The target was small ribosomal subunit protein bS20 from Bacteroidota: MANHKSALKRIRSNEAKRLRNRYQAKTTRTFIKRLRNTEDKAAAQELLKEVTSMLDKLAKKNIIHKNNAANKKSKLTKMVNALG

The starting binder was a nanobody, numbered here sequentially along its chain: QVQLVETGGGLVQAGGSLRLSCAASGNISSLKAMGWFRQAPGKQRELVAAIHHFGIEMYADSVKGRFTISRDNTKGSVYLQMNSLKPEDTAVYYCAADDQVVFGFDWDYWGRGTQVTVSS

Folding the sequences together gives this model.
């Protein structure tokens, strides 16, 4: 009885976590796309702050590998620094 | 504190349109995102659309191309234009707001919800 209810609660909790993780990953990809299409340096610097925070959070939650997060942050930072 | 009040729900025929409005009041300058969730009977509450900092819009795949989120910069309101409505869109729609940088299911502020019913 309790084991069945615990298993059902765990299944629902894991599904909720998976949906949250997918949303967060999708949101991060969308912000990165916007950043890559931003030509104004000041606007890009503000957006880079948000993207960096998102990548750090995804890595901390093990949604992406931290090496992938570091690589993306480095490339995006170089891109923003090279603007006008 | 932030208070959210939804309006615009109702009964509509399949193929029809509705526009939901959400008025935000209180300490709204700290908000990073506003959006719409929905919950159909027997289903989990799901994100429908969100508008984030810098005007970035997010949509559930099931509503992409049919629903449009927008925000009135002067009124602190968020809107959901729902076109080409289907019976599967029937749900209680909730306005939500978030003051966090990284978004998830930890949306801090919720309205009471408004019923949308799409008849065939």
């Amino acid at each position: 009885m309790a084991n069945h209810k615990s298993a059902l609660k765990r299944i629902r909790s894991n599904e909720a976590k998976r949906l949250r993780n997918r949303y967060q990953a999708k949101t991060t990809r969308t912000f990165i796309k916007r950043l890559r299409n931003t030509e104004d340096k000041a606007a890009a610097q503000e957006l880079l702050k948000e993207v960096t925070s998102m990548l750090d959070k995804l890595a901390k939650k093990n949604i992406i590998h931290k090496n992938n997060a570091a690589n993306k942050k480095s490339k995006l930072t170089k891109m923003v620094n090279a603007l006008g | 504190q932030v208070q959210l009040v939804e309006t615009g729900g109702g009964l509509v025929q399949a193929g029809g349109s509705l526009r939901l409005s959400c008025a935000a009041s209180g300490n709204i300058s700290s908000l990073k995102a506003m959006g719409w969730f929905r919950q159909a009977p027997g289903k989990q509450r799901e994100l429908v659309a969100a508008i984030h900092h810098f005007g970035i819009e997010m949509y559930a795949d099931s509503v992409k191309g049919r629903f449009t989120i927008s925000r009135d910069n002067t009124k602190g309101s968020v809107y959901l234009q729902m076109n080409s409505l289907k019976p599967e869109d029937t749900a209680v729609y909730y306005c939500a707001a978030d003051d966090q940088v990284v978004f998830g299911f930890d949306w801090d502020y919720w309205g009471r919800g408004t019923q949308v019913t799409v008849s065939s």

All structures were predicted, and every effect on binding was judged from those models rather than measured.

## Variant 1: positions 50, 54 and 101

The binder's alanine 50 went to arginine, phenylalanine 54 to aspartate and valine 101 to alanine. Ala50 and Val101 had only grazed the target, while Phe54 lay against target Glu46, Leu47 and Glu50 and made a backbone hydrogen bond to Arg34.

The predicted outcome was a loss of affinity, with no reliable pose. An aspartate beside two glutamates might have been repelled, although the other mutations could also have contributed.

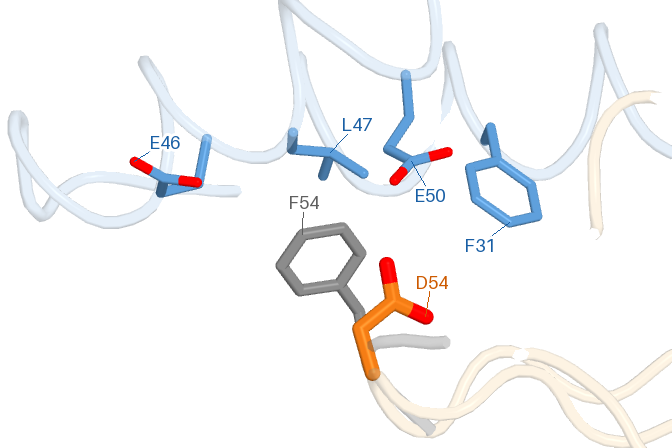
Phenylalanine 54 to aspartate, laid onto the earlier pose near target Phe31, Glu46, Leu47 and Glu50, with the old side chain gray, the new one orange and target residues blue. These views use one predicted model apiece and draw its polar contacts as dashes; the text counts only contacts that most of the models share.

## Variant 2: position 55

Glycine 55, which just brushed target Arg34, was changed to aspartate.

Computed binding was essentially unaltered. Asp55 stayed at the fringe of Arg34 without forming a salt bridge, which probably explained why the charge added little. The binder's Phe103 lost its backbone hydrogen bond to target Gln24.

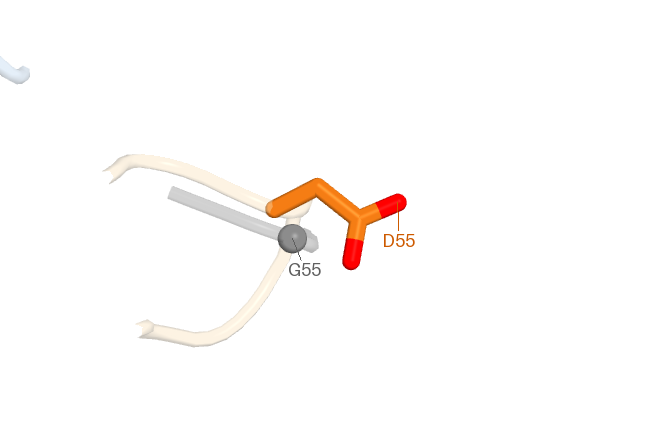
Glycine 55 to aspartate, with no target residue close enough to be drawn.

## Variant 3: positions 54, 104 and 105

Phenylalanine 54 became leucine, glycine 104 serine and phenylalanine 105 methionine. Phe54 had covered the target's Leu47 patch, Gly104 had skimmed Arg20, Tyr23 and Gln24, and Phe105 had rested on Leu19 and Arg20.

These mutations left the predicted hold about as it was. In a shifted pose, Leu54 kept target Glu46 and Leu47 but lost Glu50 and the Arg34 bond, while Ser104 and Met105 made only glancing contact. Leucine apparently preserved enough nonpolar packing.

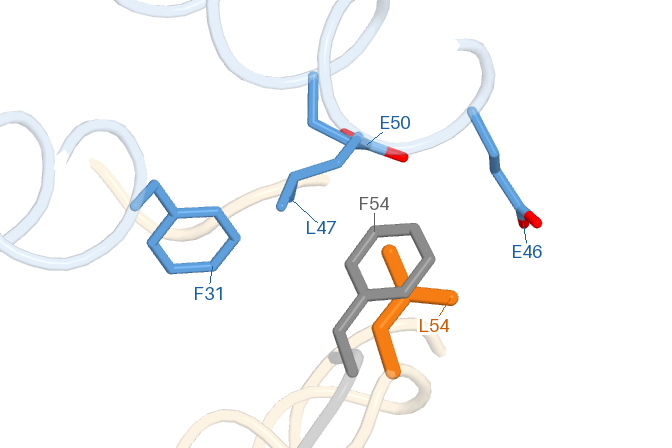
Phenylalanine 54 to leucine, with target Phe31, Glu46, Leu47 and Glu50.

## Variant 4: position 105

Phenylalanine 105, the ring against target Leu19 and Arg20, was changed to glutamine.

Here, predicted binding stayed about where it was. The pose moved, bringing Gln105 onto target Tyr23 and the binder's Val101 onto target Phe31, while the backbone bond to Gln24 disappeared. The gains and losses may have cancelled, so the ring seemed dispensable.

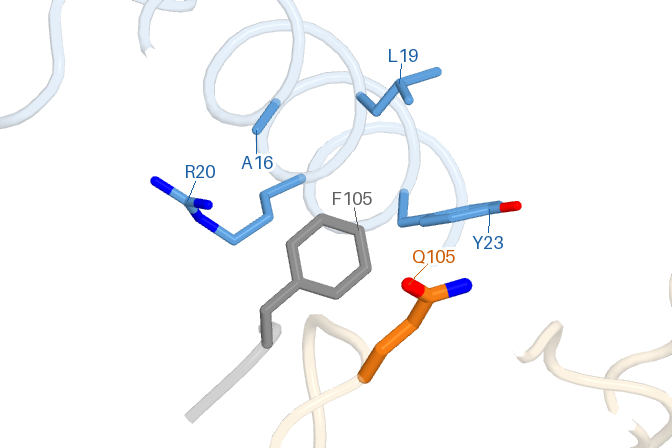
Phenylalanine 105 to glutamine, with target Leu19, Arg20 and Tyr23.

## Variant 5: positions 54, 56 and 105

Phenylalanine 54 went to isoleucine, isoleucine 56 to threonine and phenylalanine 105 to asparagine. Ile56 had sat against target Phe31 and Arg34, between the patches held by the two phenylalanines.

The combination disfavored binding in the prediction and gave no dependable pose. Shrinking all three hydrophobic side chains, and making two polar, plausibly removed too much packing.

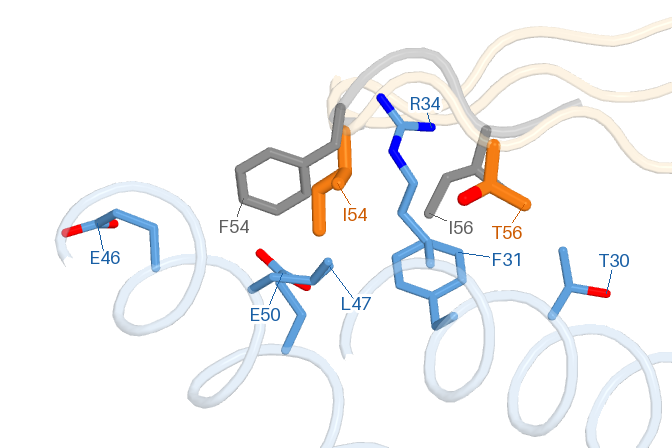
Phenylalanine 54 to isoleucine and isoleucine 56 to threonine, laid onto the earlier pose near target Phe31, Arg34 and Leu47.

## Variant 6: positions 56, 58 and 102

Isoleucine 56 became tryptophan, methionine 58 glutamate and valine 102 glutamine. On the target, Ile56 had met Phe31 and Arg34, Met58 had lain along Lys26, Thr27 and Thr30, and Val102 had touched Met54.

Modeling suggested that the binder lost affinity, and it found no settled pose. Crowding by tryptophan or polar groups on nonpolar surfaces could each have been responsible.

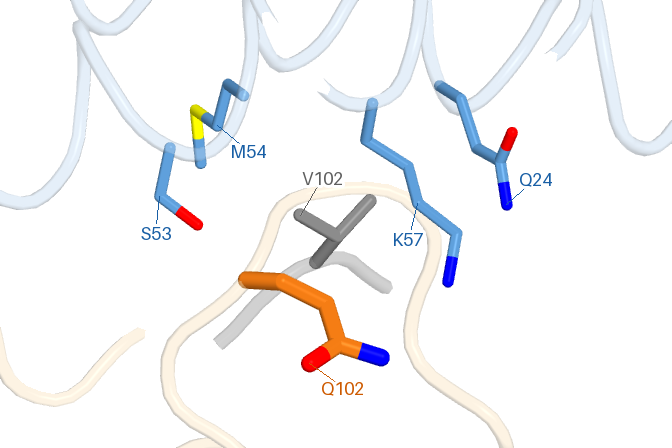
Valine 102 to glutamine, laid onto the earlier pose near target Gln24, Met54 and Lys57.

## Variant 7: positions 56, 59 and 107

Isoleucine 56 was changed to leucine, tyrosine 59 to histidine and tryptophan 107 to tyrosine. Ile56 had contacted target Phe31 and Arg34, Tyr59 had made a backbone hydrogen bond to Lys26, and Trp107 had grazed Tyr23.

The prediction was a drop in affinity. The mutations were chemically modest, and without a trustworthy pose the contacts offered no explanation.

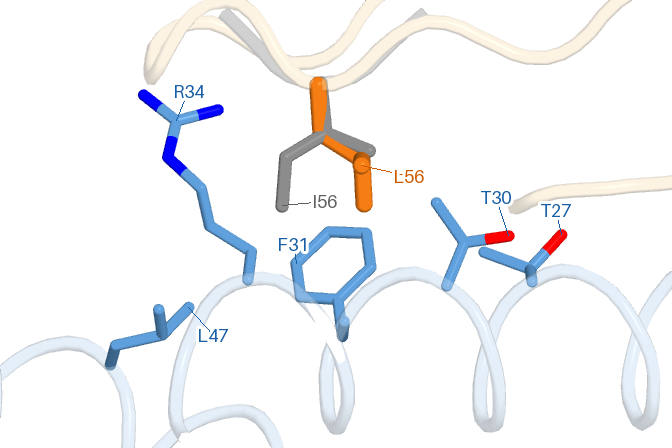
Isoleucine 56 to leucine, laid onto the earlier pose near target Thr30, Phe31 and Arg34.

## Variant 8: positions 54, 56 and 104

Phenylalanine 54 went to valine, isoleucine 56 to phenylalanine and glycine 104 to lysine. The first two had together covered target Phe31, Arg34 and Leu47, while Gly104 hardly touched anything.

Computed binding was weaker, with no convincing pose. Moving the bulk from position 54 to 56 kept the loop hydrophobic but may have spoiled its shape, though the lysine could not be excluded.

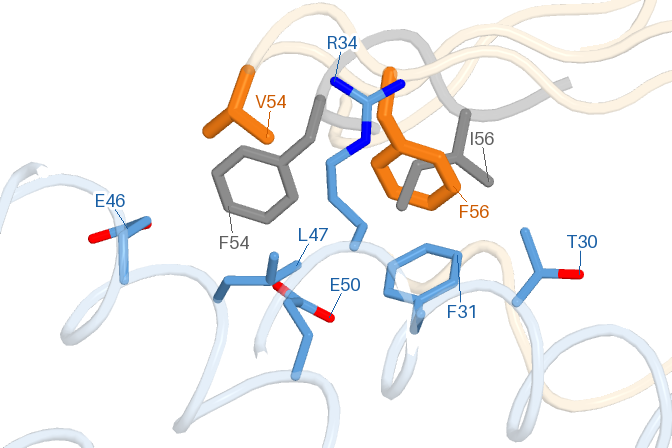
Isoleucine 56 to phenylalanine and phenylalanine 54 to valine, with target Phe31, Arg34 and Leu47.

## Variant 9: positions 55, 102 and 105

Glycine 55 became aspartate, valine 102 methionine and phenylalanine 105 leucine. Gly55 had bordered target Arg34, Val102 had touched Met54, and Phe105 had rested on Leu19 and Arg20.

This left the predicted hold tighter, and the variant became the incumbent. In a shifted pose, Met102 stayed on target Met54 and Leu105 settled on Tyr23. The binder's Gln100 gained a hydrogen bond to target Lys57 and Val101 reached Phe31, although the bond from Phe103 to Gln24 was lost. Asp55 had been neutral alone, so I suspected the flexible aliphatic pair in CDR3, but neither was tested separately.

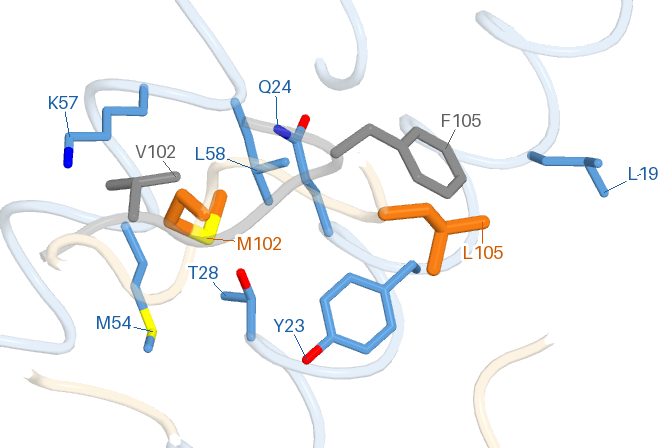
Valine 102 to methionine and phenylalanine 105 to leucine, with target Leu19, Tyr23, Gln24 and Met54.

## Variant 10: position 53

Histidine 53, which had leaned on target Glu50, was changed to threonine.

Predicted binding got better, and Thr53 was carried forward. It only skimmed target Phe31 and Glu50, so the contacts did not explain the gain. Perhaps the smaller side chain let CDR2 sit more comfortably.

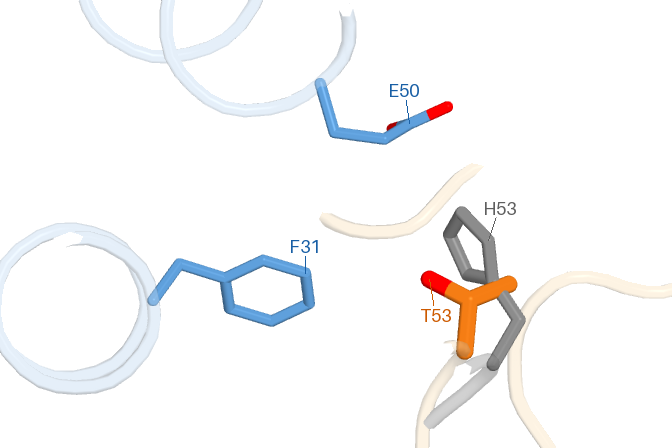
Histidine 53 to threonine, with target Phe31 and Glu50.

## Variant 11: positions 54, 56 and 105

Phenylalanine 54 went to tyrosine, isoleucine 56 to valine and leucine 105 back to phenylalanine. In the incumbent, Phe54 met target Arg34, Glu46 and Leu47, Ile56 met Thr30, Phe31 and Arg34, and Leu105 met Tyr23.

Together they strongly disfavored predicted binding, leaving no credible pose. Valine may have underfilled the space beside target Phe31, or the restored ring may have disturbed the shifted pose.

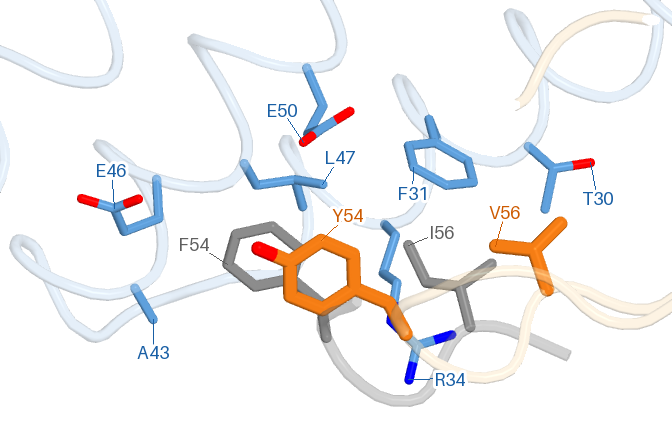
Phenylalanine 54 to tyrosine and isoleucine 56 to valine, with target Phe31, Arg34, Glu46 and Leu47.

## Variant 12: position 52

Histidine 52 was changed to phenylalanine. It had hydrogen-bonded to target Tyr23 and pressed against Phe31.

Modeling suggested a large gain in affinity, and this became the incumbent. Phe52 lay against target Thr27 and Phe31, while Tyr23 found a new hydrogen bond through the binder's Val101 backbone. A nonpolar ring probably suited this aromatic stretch of helix better, at little cost in hydrogen bonding.

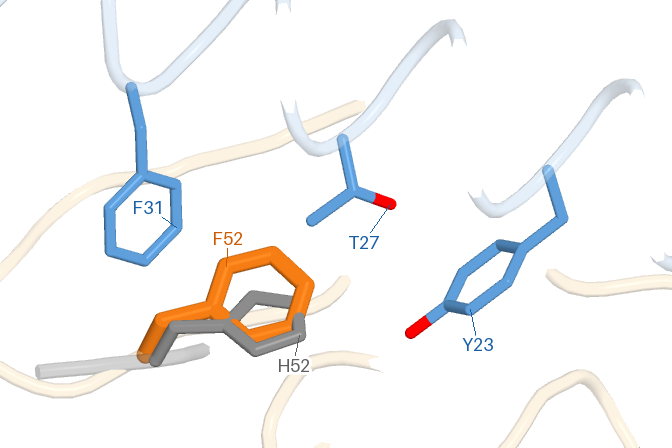
Histidine 52 to phenylalanine, with target Tyr23, Thr27 and Phe31.

## Variant 13: positions 54, 55 and 56

Phenylalanine 54 became valine, aspartate 55 threonine and isoleucine 56 leucine. Phe54 and Asp55 had both made backbone hydrogen bonds to target Arg34, with Phe54 also on Glu46 and Leu47, and Ile56 on Phe31 and Arg34.

The predicted result was a large loss of affinity. Val54 touched target Phe31 and Leu47, Leu56 added Thr30, and the binder's Val101 reached target Met54. However, Thr55 merely grazed Arg34 and both backbone bonds were gone, suggesting that the loop had lost its anchorage.

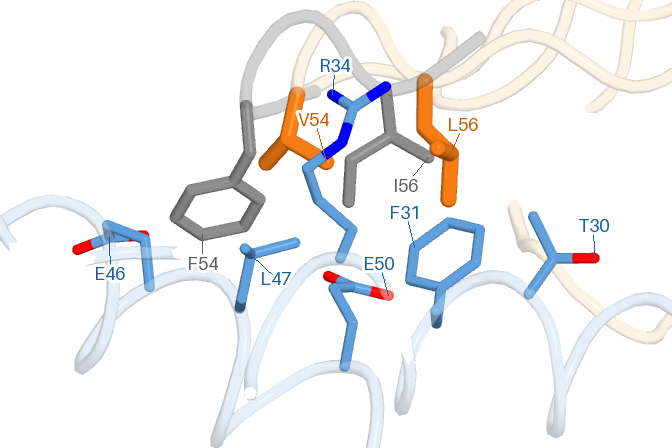
Phenylalanine 54 to valine and isoleucine 56 to leucine, with target Phe31, Arg34 and Leu47.

## Variant 14: positions 100, 101 and 103

Glutamine 100 went to glycine, valine 101 to isoleucine and phenylalanine 103 to tyrosine. Gln100 and Phe103 had only brushed target Lys57 and Gln24, respectively, whereas Val101 lay on Phe31 and bonded to Tyr23.

Computed binding was tighter, and all three were kept. Ile101 retained valine's contacts and added target Glu50, Gly100 had no lasting contact, and Tyr103 stayed peripheral. The binder's Phe52 now also met target Tyr23, and Met58 met Thr30. Fuller central packing was a plausible reason, though no mutation was isolated.

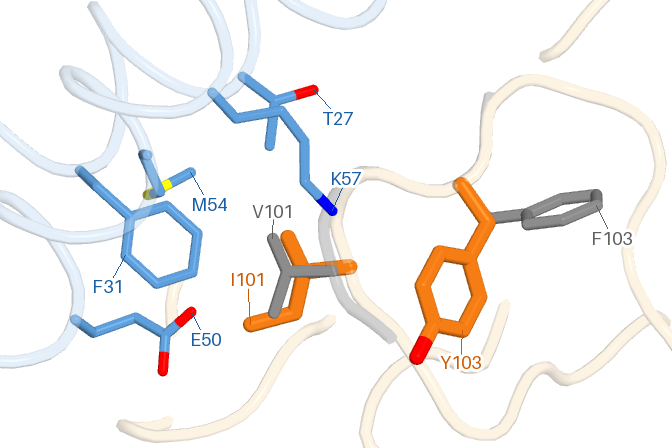
Valine 101 to isoleucine and phenylalanine 103 to tyrosine, with target Phe31, Glu50, Met54 and Lys57.

## Variant 15: positions 54, 58 and 107

Phenylalanine 54 became valine, methionine 58 serine and tryptophan 107 phenylalanine. Phe54 had held the target's Arg34 and Leu47 region, Met58 had stretched across Tyr23, Lys26, Thr27 and Thr30, and Trp107 had skimmed Tyr23.

These mutations left the predicted hold much looser, with no reliable pose. Shortening two well-packed side chains at once probably stripped away too much surface.

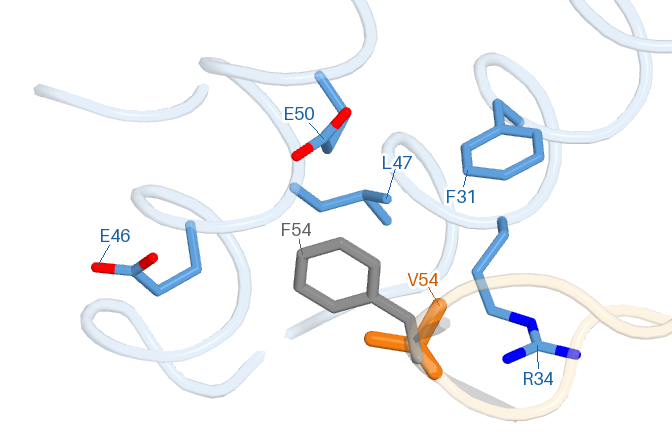
Phenylalanine 54 to valine, with target Phe31, Arg34, Glu46 and Leu47.

## Variant 16: positions 52, 53 and 102

Phenylalanine 52 went to tyrosine, threonine 53 to serine and methionine 102 to threonine. Phe52 had packed against target Tyr23, Thr27 and Phe31, and Thr53 had grazed Phe31. Met102 by now nestled among Gln24, Thr27, Met54, Lys57 and Leu58.

In this case, predicted binding got much worse. Thr102 kept only the backbone bond to target Gln24, and Ser53 remained marginal. Tyr52 and Ile101 lost their respective packing and hydrogen bond with target Tyr23, although Tyr103 picked up Thr27. Emptying the methionine's pocket looked costly, but the hydroxyl at 52 could have shared the blame.

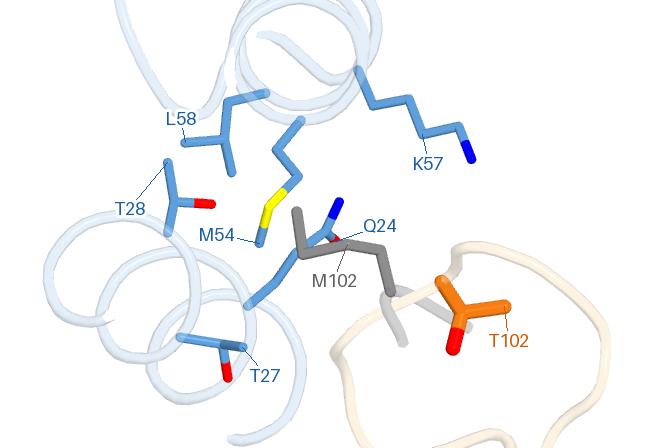
Methionine 102 to threonine, with target Gln24, Thr27, Met54, Lys57 and Leu58.

## Variant 17: positions 54, 103 and 104

Phenylalanine 54 became tyrosine, tyrosine 103 aspartate and glycine 104 lysine. Phe54 had engaged target Arg34, Glu46 and Leu47, while the other two sat at the rim near Gln24.

Their combined influence on predicted binding was roughly neutral, so the incumbent stood. Tyr54 kept target Leu47 and the Arg34 bond, trading Glu46 for Phe31. Asp103 gained a salt bridge to target Lys57 and a backbone bond to Gln24, and Lys104 brushed Tyr23. Exposed polar pairs often add little because water competes for them, which may have applied here.

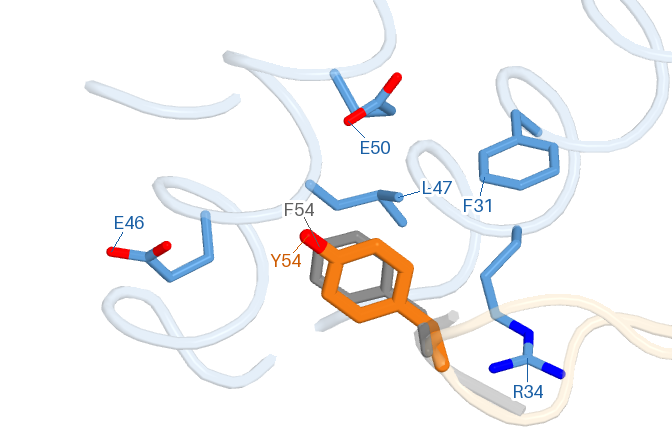
Phenylalanine 54 to tyrosine, with target Phe31, Arg34, Glu46 and Leu47.

## Variant 18: position 52

Phenylalanine 52, set against target Tyr23, Thr27 and Phe31, was changed to methionine.

Modeling suggested that the binder lost a great deal of affinity. Met52 kept target Thr27 and Phe31 but not Tyr23. Hydrophobicity alone seemed insufficient, and a flat, nonpolar ring probably bridged the two target aromatics best.

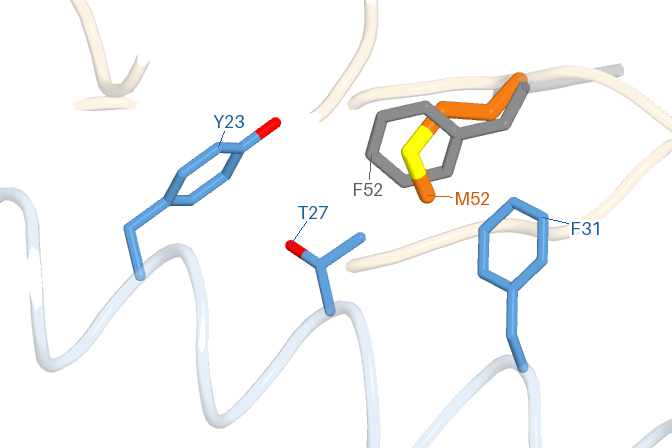
Phenylalanine 52 to methionine, with target Tyr23, Thr27 and Phe31.

## Variant 19: position 105

Leucine 105, which lay on target Leu19 and Tyr23, was changed to glycine.

The predicted outcome was a steep loss of affinity. Gly105 made no persistent contact, and the binder's Phe52 also came away from target Tyr23. A salt bridge from binder Lys32 to target Glu50 did not compensate. Since glutamine had been tolerated earlier, the position seemed to need some bulk against Tyr23 more than one particular chemistry.

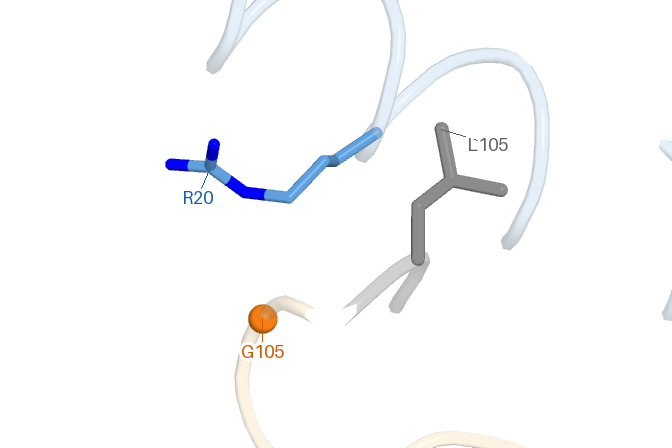
Leucine 105 to glycine, with the old binder laid onto the new pose and target Arg20 drawn.

## What the target wants

The best design was variant 14, with a confidently modelled interface and far better predicted binding than the start: QVQLVETGGGLVQAGGSLRLSCAASGNISSLKAMGWFRQAPGKQRELVAAIFTFDIEMYADSVKGRFTISRDNTKGSVYLQMNSLKPEDTAVYYCAADDGIMYGLDWDYWGRGTQVTVSS

It carried Phe52, Thr53, Asp55, Gly100, Ile101, Met102, Tyr103 and Leu105.

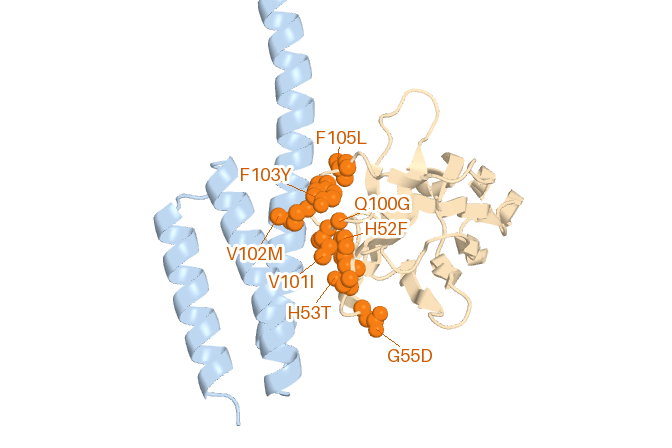
The final complex, with the target pale blue, the binder pale orange and side chains that differ from the start as orange spheres.

The predictions favored close, largely nonpolar packing across the target's helices. The clearest preference was for phenylalanine at binder position 52, spanning target Tyr23, Thr27 and Phe31, where histidine and methionine both did much worse. Threonine was preferred to histidine at 53, and position 105 needed a side chain such as leucine against target Leu19 and Tyr23.

Evidence from combined mutations favored a long methionine at 102, reaching target Met54 and Leu58, isoleucine at 101 against Phe31, and methionine at 58 along Lys26 to Thr30. Position 54 accepted phenylalanine, tyrosine or leucine over target Leu47, while every variant that replaced the binder's Ile56 fared worse. Backbone hydrogen bonds to target Tyr23, Gln24, Lys26 and Arg34 framed this core, together with a salt bridge from binder Asp61 to target Lys26.

The models argued against glycine at 105 and, less directly, against valine, isoleucine or aspartate at 54 and short or polar residues at 58 and 102. Added charges at the rim brought no evident predicted gain.